# Substitutions in a nanobody against a BppU N-terminal domain-containing protein

The target is a bacterial BppU N-terminal domain-containing protein: MAFTIDKDGNITLIQGDSGELVINGLPTDKNYSVYFAIQDENRNPIGSEIELDTNNSSSVIFTITGSLTNLLTVKKDDETATYYYGIKLCNKDDFMEDTLLIGNTQIGSLNTITVYPKKVEGI

The starting nanobody, numbered sequentially along its chain, is: QLQLVESGGGLVQAGGSLRLSCTASGSGASYGWFRQGPGKEREFVAVINVRSGRTYYVDSVKGRFTISRDNAKNTLYLQMNSLKSEDTAVYYCAALRVIGLIIIFYWGKGTRVTVSS

All structures and binding outcomes here are computed, not measured.

## Glu96 and Ser100

With glutamate in place of Leu96 and serine in place of Gly100, does the nanobody bind more or less avidly?

Prediction: Far less avidly, it seems. In the starting design, our baseline, binder Leu96 rests against target Ile102 and binder Gly100 grazes target Ile5. The variant has no reliable modelled position, so its contacts cannot explain the loss.

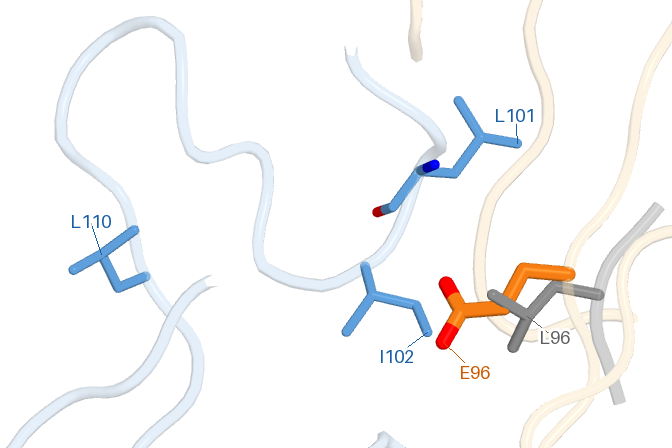
Glutamate (new, orange) in place of Leu96 (old, gray), with target Leu101, Ile102 and Leu110 (blue). Only one of the repeated predictions is pictured each time, with dashes for its possible hydrogen bonds; some don't hold up in repeat predictions, and the text doesn't count them.

## Leu56 and Asp96

Where does the binder with leucine in place of Tyr56 and aspartate in place of Leu96 land relative to the baseline?

Prediction: About on par. Packing loosens against target Asn104, Ile107 and Ile102, and a hydrogen bond to target Asp29 disappears. Binder Val47 now meets target Leu110, perhaps compensating. The baseline stays.

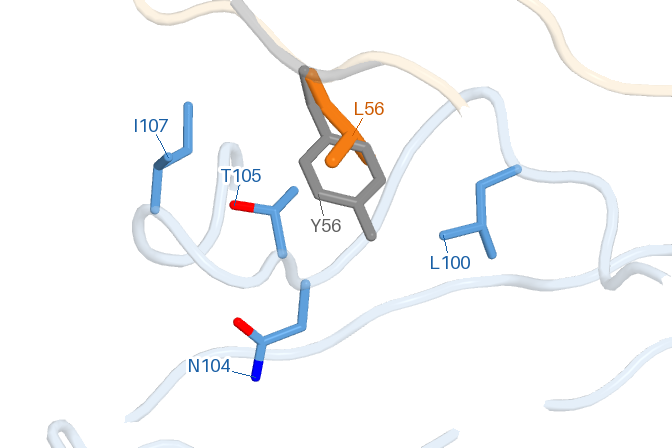
Leucine in place of Tyr56 near target Leu100, Asn104 and Ile107, with the old binder overlaid on the new pose.

## Gln51 and Gly103

Is the variant with glutamine in place of Arg51 and glycine in place of Ile103 affinity-enhancing, affinity-reducing or neutral?

Prediction: Strongly affinity-reducing, with no dependable pose. Binder Arg51 forms a salt bridge with target Asp8, while binder Ile103 nestles among target Ile5, Leu21, Ile23 and Ile102. Losing either the charge or the hydrophobic side chain could be responsible.

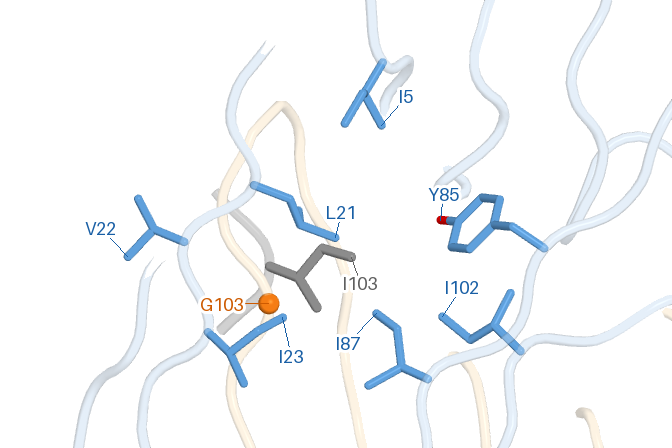
Glycine in place of Ile103, with target Ile5, Leu21, Ile23 and Ile102.

## Ile96 and Ser103

Is the binder better, worse or the same with isoleucine in place of Leu96 and serine in place of Ile103?

Prediction: Far worse, and its placement is uncertain. Position 96 stays hydrophobic, so suspicion falls on the small, polar serine facing a greasy patch, though the pair does not isolate it.

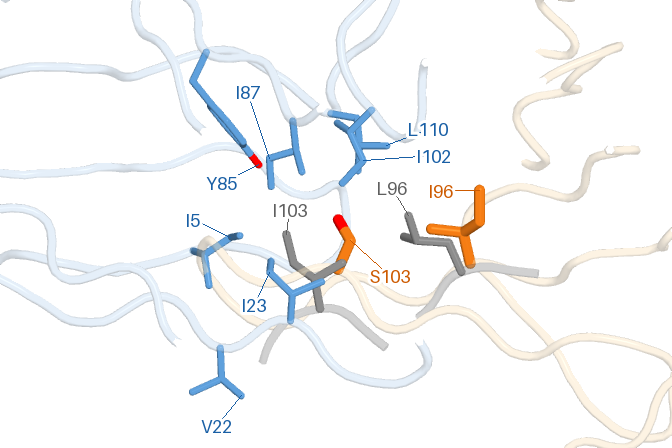
Serine in place of Ile103 and isoleucine in place of Leu96, overlaid on the earlier pose near target Ile5, Ile23 and Ile102.

## Arg98 and Leu100

What happens to binding when the binder has arginine in place of Val98 and leucine in place of Gly100?

Prediction: It likely goes down sharply. Binder Val98 lies against target Ile5, Asp6 and Lys7. Larger side chains may crowd this stretch, and arginine may repel that lysine, but no trustworthy pose is available to check.

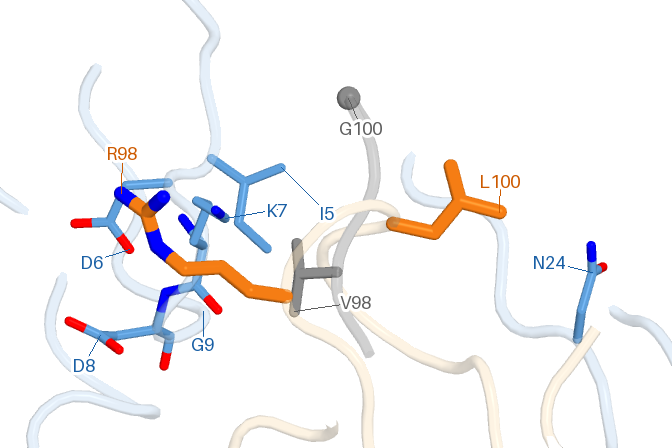
Arginine in place of Val98 and leucine in place of Gly100, overlaid on the earlier pose near target Ile5, Asp6 and Lys7.

## Ile98 and Ile105

Do isoleucine in place of Val98 and isoleucine in place of Phe105 impair the nanobody's binding?

Prediction: No, they improve it greatly, and this variant becomes the baseline. Binder Ile98 keeps target Ile5 and Lys7 but leaves Asp6. Binder Ile105 retains the backbone hydrogen bond to target Asn24 and the contact with Gly25, trading target Ile23 and Ile102 for Leu101. Binder Arg42 gains a backbone hydrogen bond to target Tyr32. The isoleucines may fit these surfaces better, but neither earns the credit alone.

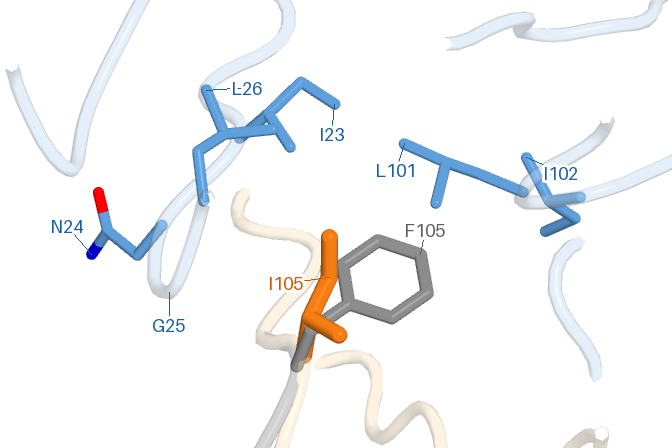
Isoleucine in place of Phe105, with target Asn24, Gly25 and Leu101.

## Leu56 and Trp102

With leucine in place of Tyr56 and tryptophan in place of Ile102, does the nanobody bind more or less avidly?

Prediction: Much less avidly, it seems. Binder Leu56 reaches target Leu100 and Thr105, where tyrosine has no lasting partner, and tryptophan keeps target Val22 and Asn24. Binder Leu101 loses target Ile5, which hardly explains so large a drop.

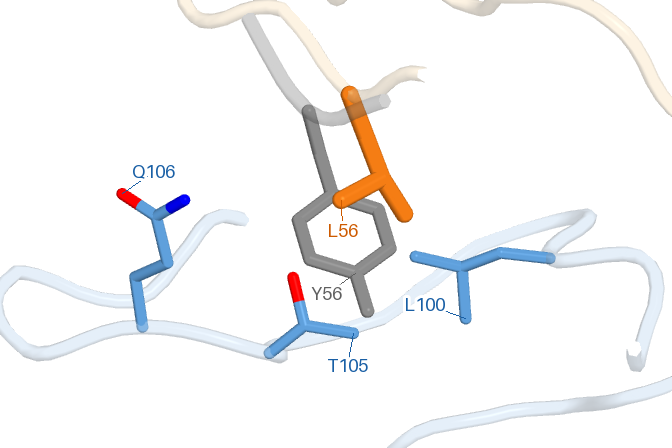
Leucine in place of Tyr56, with target Leu100, Thr105 and Gln106.

## Ser100 and Leu105

Where does the binder with serine in place of Gly100 and leucine in place of Ile105 land relative to the baseline?

Prediction: Below it. Serine, like glycine, only brushes target Ile5. Leucine keeps the backbone bond but shifts from target Leu101 to Leu26, and binder Ile102 loses target Asn24. Altered branching or reduced backbone freedom could be the cost.

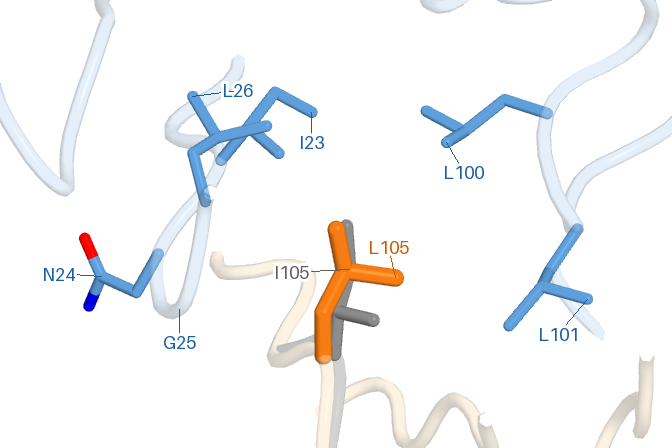
Leucine in place of Ile105, with target Asn24, Leu26 and Leu101.

## Tyr51 and Trp98

Is the variant with tyrosine in place of Arg51 and tryptophan in place of Ile98 affinity-enhancing, affinity-reducing or neutral?

Prediction: Strongly affinity-reducing. Tyrosine exchanges the salt bridge with target Asp8 for a hydrogen bond to Lys7. Tryptophan spreads beyond target Ile5 and Lys7 onto Asp8, Gly9 and Ile102. Wider contact need not mean better fit, and the large ring may strain the loop.

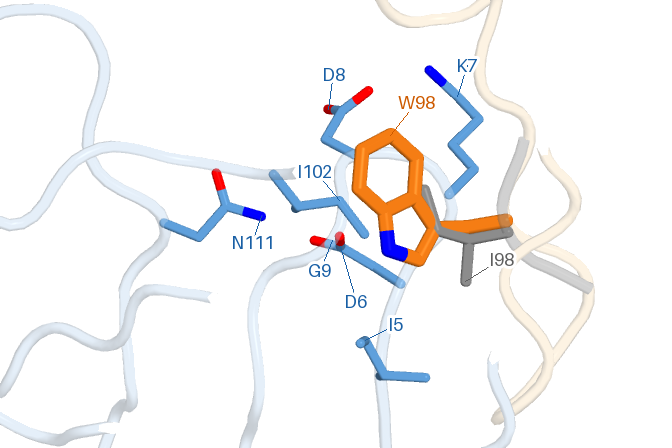
Tryptophan in place of Ile98, with target Ile5, Lys7, Asp8 and Ile102.

## Pro52 and Asp103

Is the binder better, worse or the same with proline in place of Ser52 and aspartate in place of Ile103?

Prediction: Far worse, with no convincing complex. Binder Ser52 only skims target Ser109, whereas binder Ile103 presses against target Leu21 and Ile23. Burying a charge there is probably costly, though proline may also distort its own loop.

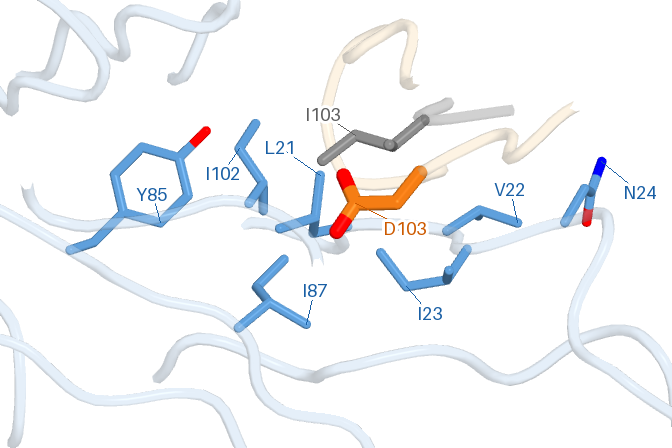
Aspartate in place of Ile103, overlaid on the earlier pose near target Leu21, Val22 and Ile23.

## Lys51 and Asn104

What happens to binding when the binder has lysine in place of Arg51 and asparagine in place of Ile104?

Prediction: It likely goes up, and both substitutions join the baseline. Asparagine hydrogen-bonds to target Asn24, which isoleucine scarcely reaches. Lysine still touches target Asp8 without the salt bridge, and the close approach of positive charge to target Lys7 is gone. The polar pairing, the eased repulsion or both may help.

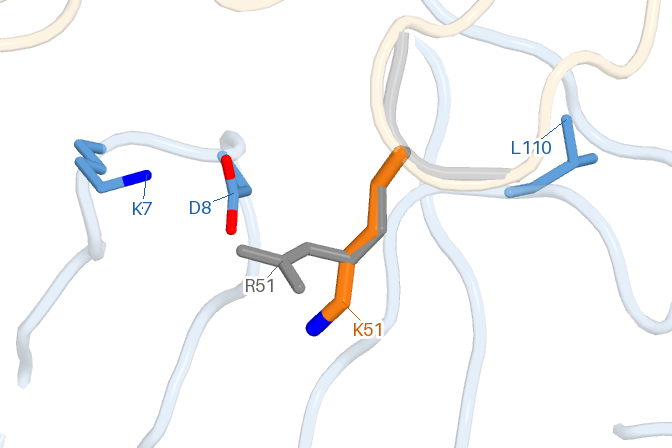
Lysine in place of Arg51, with target Lys7, Asp8 and Leu110.

## Val98 and Glu100

Do valine in place of Ile98 and glutamate in place of Gly100 impair the nanobody's binding?

Prediction: Yes, binding is impaired. Valine keeps target Ile5 and Lys7 and adds Asp6 and Gly9, while position 100 remains marginal to target Ile5. These contacts do not explain the decline; the loop may prefer glycine's flexibility.

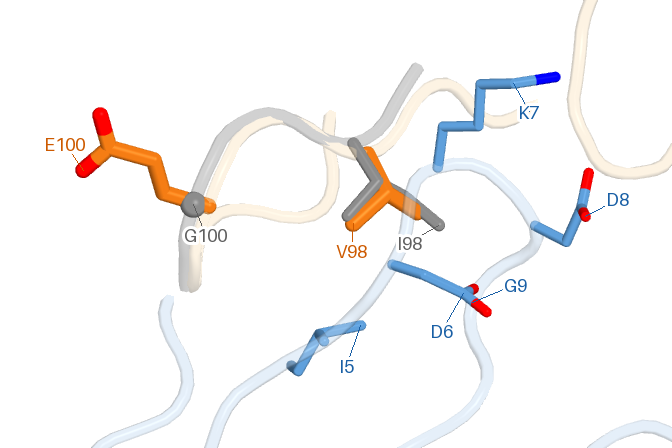
Valine in place of Ile98 and glutamate in place of Gly100, with target Ile5 through Gly9.

## Thr96 and Val98

With threonine in place of Leu96 and valine in place of Ile98, does the nanobody bind more or less avidly?

Prediction: Apparently neither; binding looks about unchanged, and the baseline stays. Threonine gives up target Ile102, while valine preserves the contacts with target Ile5 and Lys7. Leucine's packing therefore seems dispensable here.

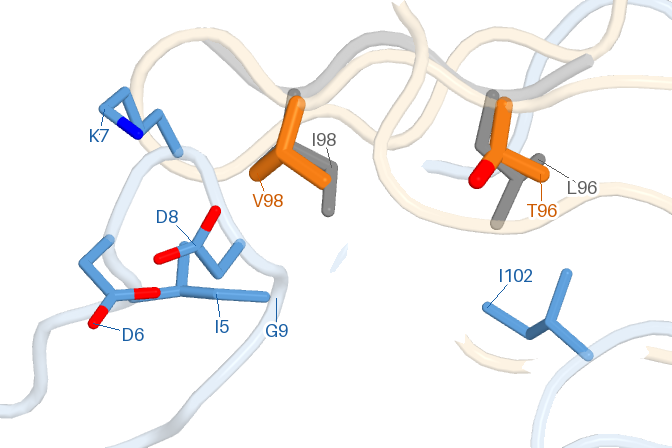
Valine in place of Ile98 and threonine in place of Leu96, with target Ile5, Lys7 and Ile102.

## Glu96 and Val98

Where does the binder with glutamate in place of Leu96 and valine in place of Ile98 land relative to the baseline?

Prediction: Below it. Only position 96 differs from the previous variant, which points to glutamate. Both positions keep their partners, though binder Tyr56 loses target Asn104. Glutamate may suffer from holding its charge against target Ile102, which the shorter aspartate tried earlier only grazes.

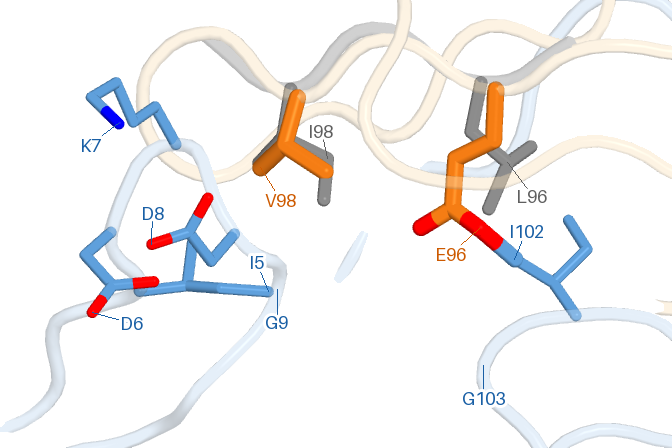
Valine in place of Ile98 and glutamate in place of Leu96, with target Ile5, Lys7 and Ile102.

## Ile56 and Val103

Is the variant with isoleucine in place of Tyr56 and valine in place of Ile103 affinity-enhancing, affinity-reducing or neutral?

Prediction: Affinity-reducing. Binder position 56 lets go of target Leu100 and Asn104. The shorter valine keeps its backbone bonds but misses target Ile5. The binder also shifts, and its Glu41 loses a hydrogen bond to target Asn91, so several losses may contribute.

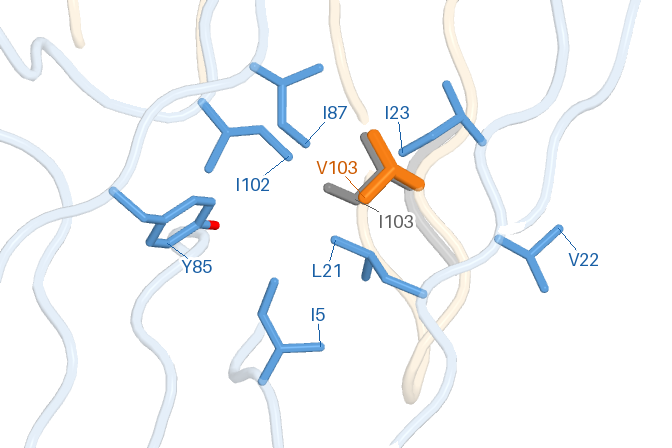
Valine in place of Ile103, with target Ile5, Leu21 and Ile23.

## Pro102 and Leu103

Is the binder better, worse or the same with proline in place of Ile102 and leucine in place of Ile103?

Prediction: Far worse, and it cannot be placed reliably. In the baseline, this segment pairs backbone to backbone with target Val22 and Asn24. Proline's constrained ring may disrupt that strand geometry, although leucine's shape could also matter.

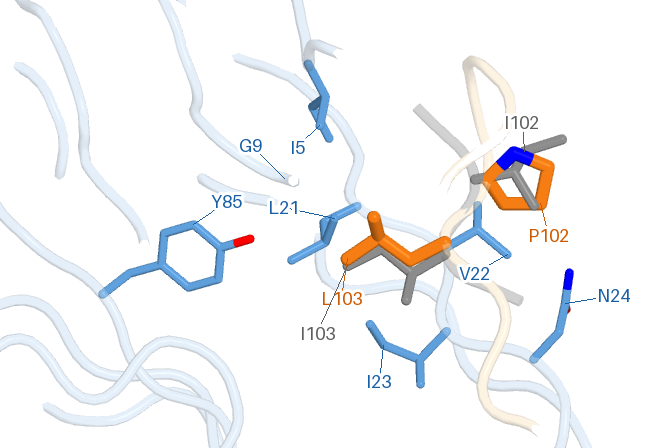
Leucine in place of Ile103 and proline in place of binder Ile102, with target Leu21 through Asn24.

## Glu94 and Phe103

What happens to binding when the binder has glutamate in place of Ala94 and phenylalanine in place of Ile103?

Prediction: It likely goes down. Phenylalanine keeps the backbone bonds but trades target Leu21 for Ile87 and Ile102. Neither residue at 94 steadily touches the target. Hydrogen bonds to target Asp29 and Tyr32 vanish elsewhere, suggesting an indirect cost from either substitution.

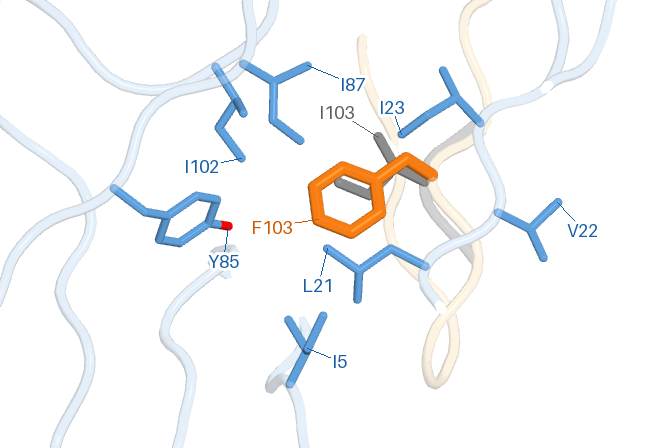
Phenylalanine in place of Ile103, with target Leu21, Ile23, Ile87 and Ile102.

## Pro103 and Tyr105

Do proline in place of Ile103 and tyrosine in place of Ile105 impair the nanobody's binding?

Prediction: Yes, severely, leaving no credible pose. Proline lacks the amide hydrogen used in strand pairing, so it probably disrupts the bonding to target Val22 and Asn24. Tyrosine may also crowd isoleucine's spot against target Ile23, Gly25 and Leu101.

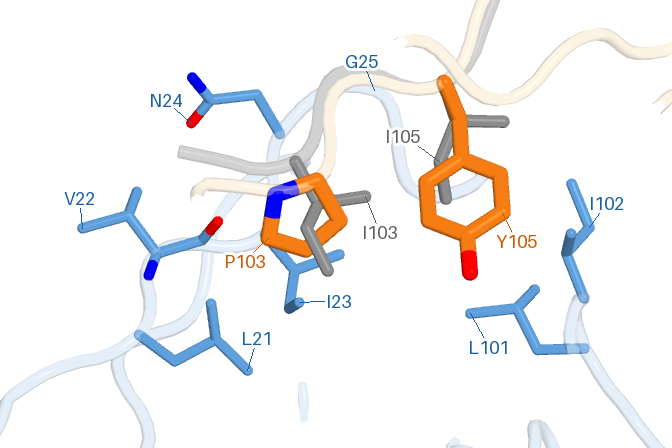
Proline in place of Ile103 and tyrosine in place of Ile105, overlaid on the earlier pose near target Val22, Asn24 and Leu101.

## Ser94 and Trp105

With serine in place of Ala94 and tryptophan in place of Ile105, does the nanobody bind more or less avidly?

Prediction: Far less avidly, it seems. Position 94 still has no stable partner, while tryptophan leaves target Ile23 and Leu101 for Leu26. The binder moves and loses contacts with target Tyr32 and Asn104, possibly to accommodate the bulky ring.

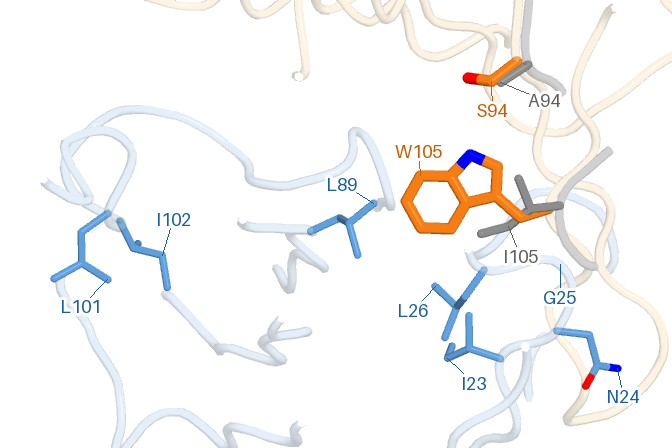
Tryptophan in place of Ile105 and serine in place of Ala94, with target Ile23, Leu26 and Leu101.

## What the target wants from a binder

The best design carries Lys51, Ile98, Asn104 and Ile105, and is predicted to bind far better than the start: QLQLVESGGGLVQAGGSLRLSCTASGSGASYGWFRQGPGKEREFVAVINVKSGRTYYVDSVKGRFTISRDNAKNTLYLQMNSLKSEDTAVYYCAALRIIGLIINIYWGKGTRVTVSS

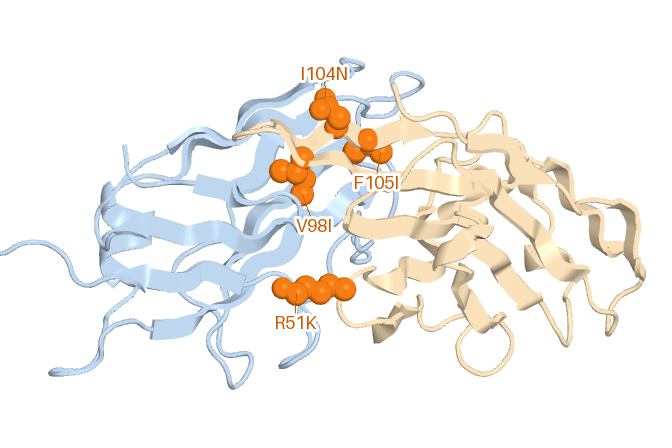
The final complex, with the target pale blue, the binder pale orange and side chains that differ from the start as orange spheres.

The predictions favor a binder strand whose residues 101, 103 and 105 form backbone hydrogen bonds with target Val22 and Asn24. Isoleucine is favored at 103, against target Ile5, Leu21 and Ile23, and at 105, against target Ile23, Gly25 and Leu101. Between them, asparagine offers target Asn24 a polar partner, while binder Leu101 and Ile102 add aliphatic packing.

Around that strand, the modelled preference is for isoleucine or valine at 98, glycine at 100, and lysine at 51 beside target Asp8. Binder Gln36, Glu41, Arg42 and Trp107 add hydrogen bonds, and binder Phe44 and Tyr56 cover target Leu100. Position 96 is more forgiving, though glutamate fares poorly.

The predictions discourage replacing binder Ile103 or Gly100, putting proline in the paired strand, and placing tryptophan at 98, 102 or 105. Because the substitutions come in pairs, most of these single-position preferences remain inferences.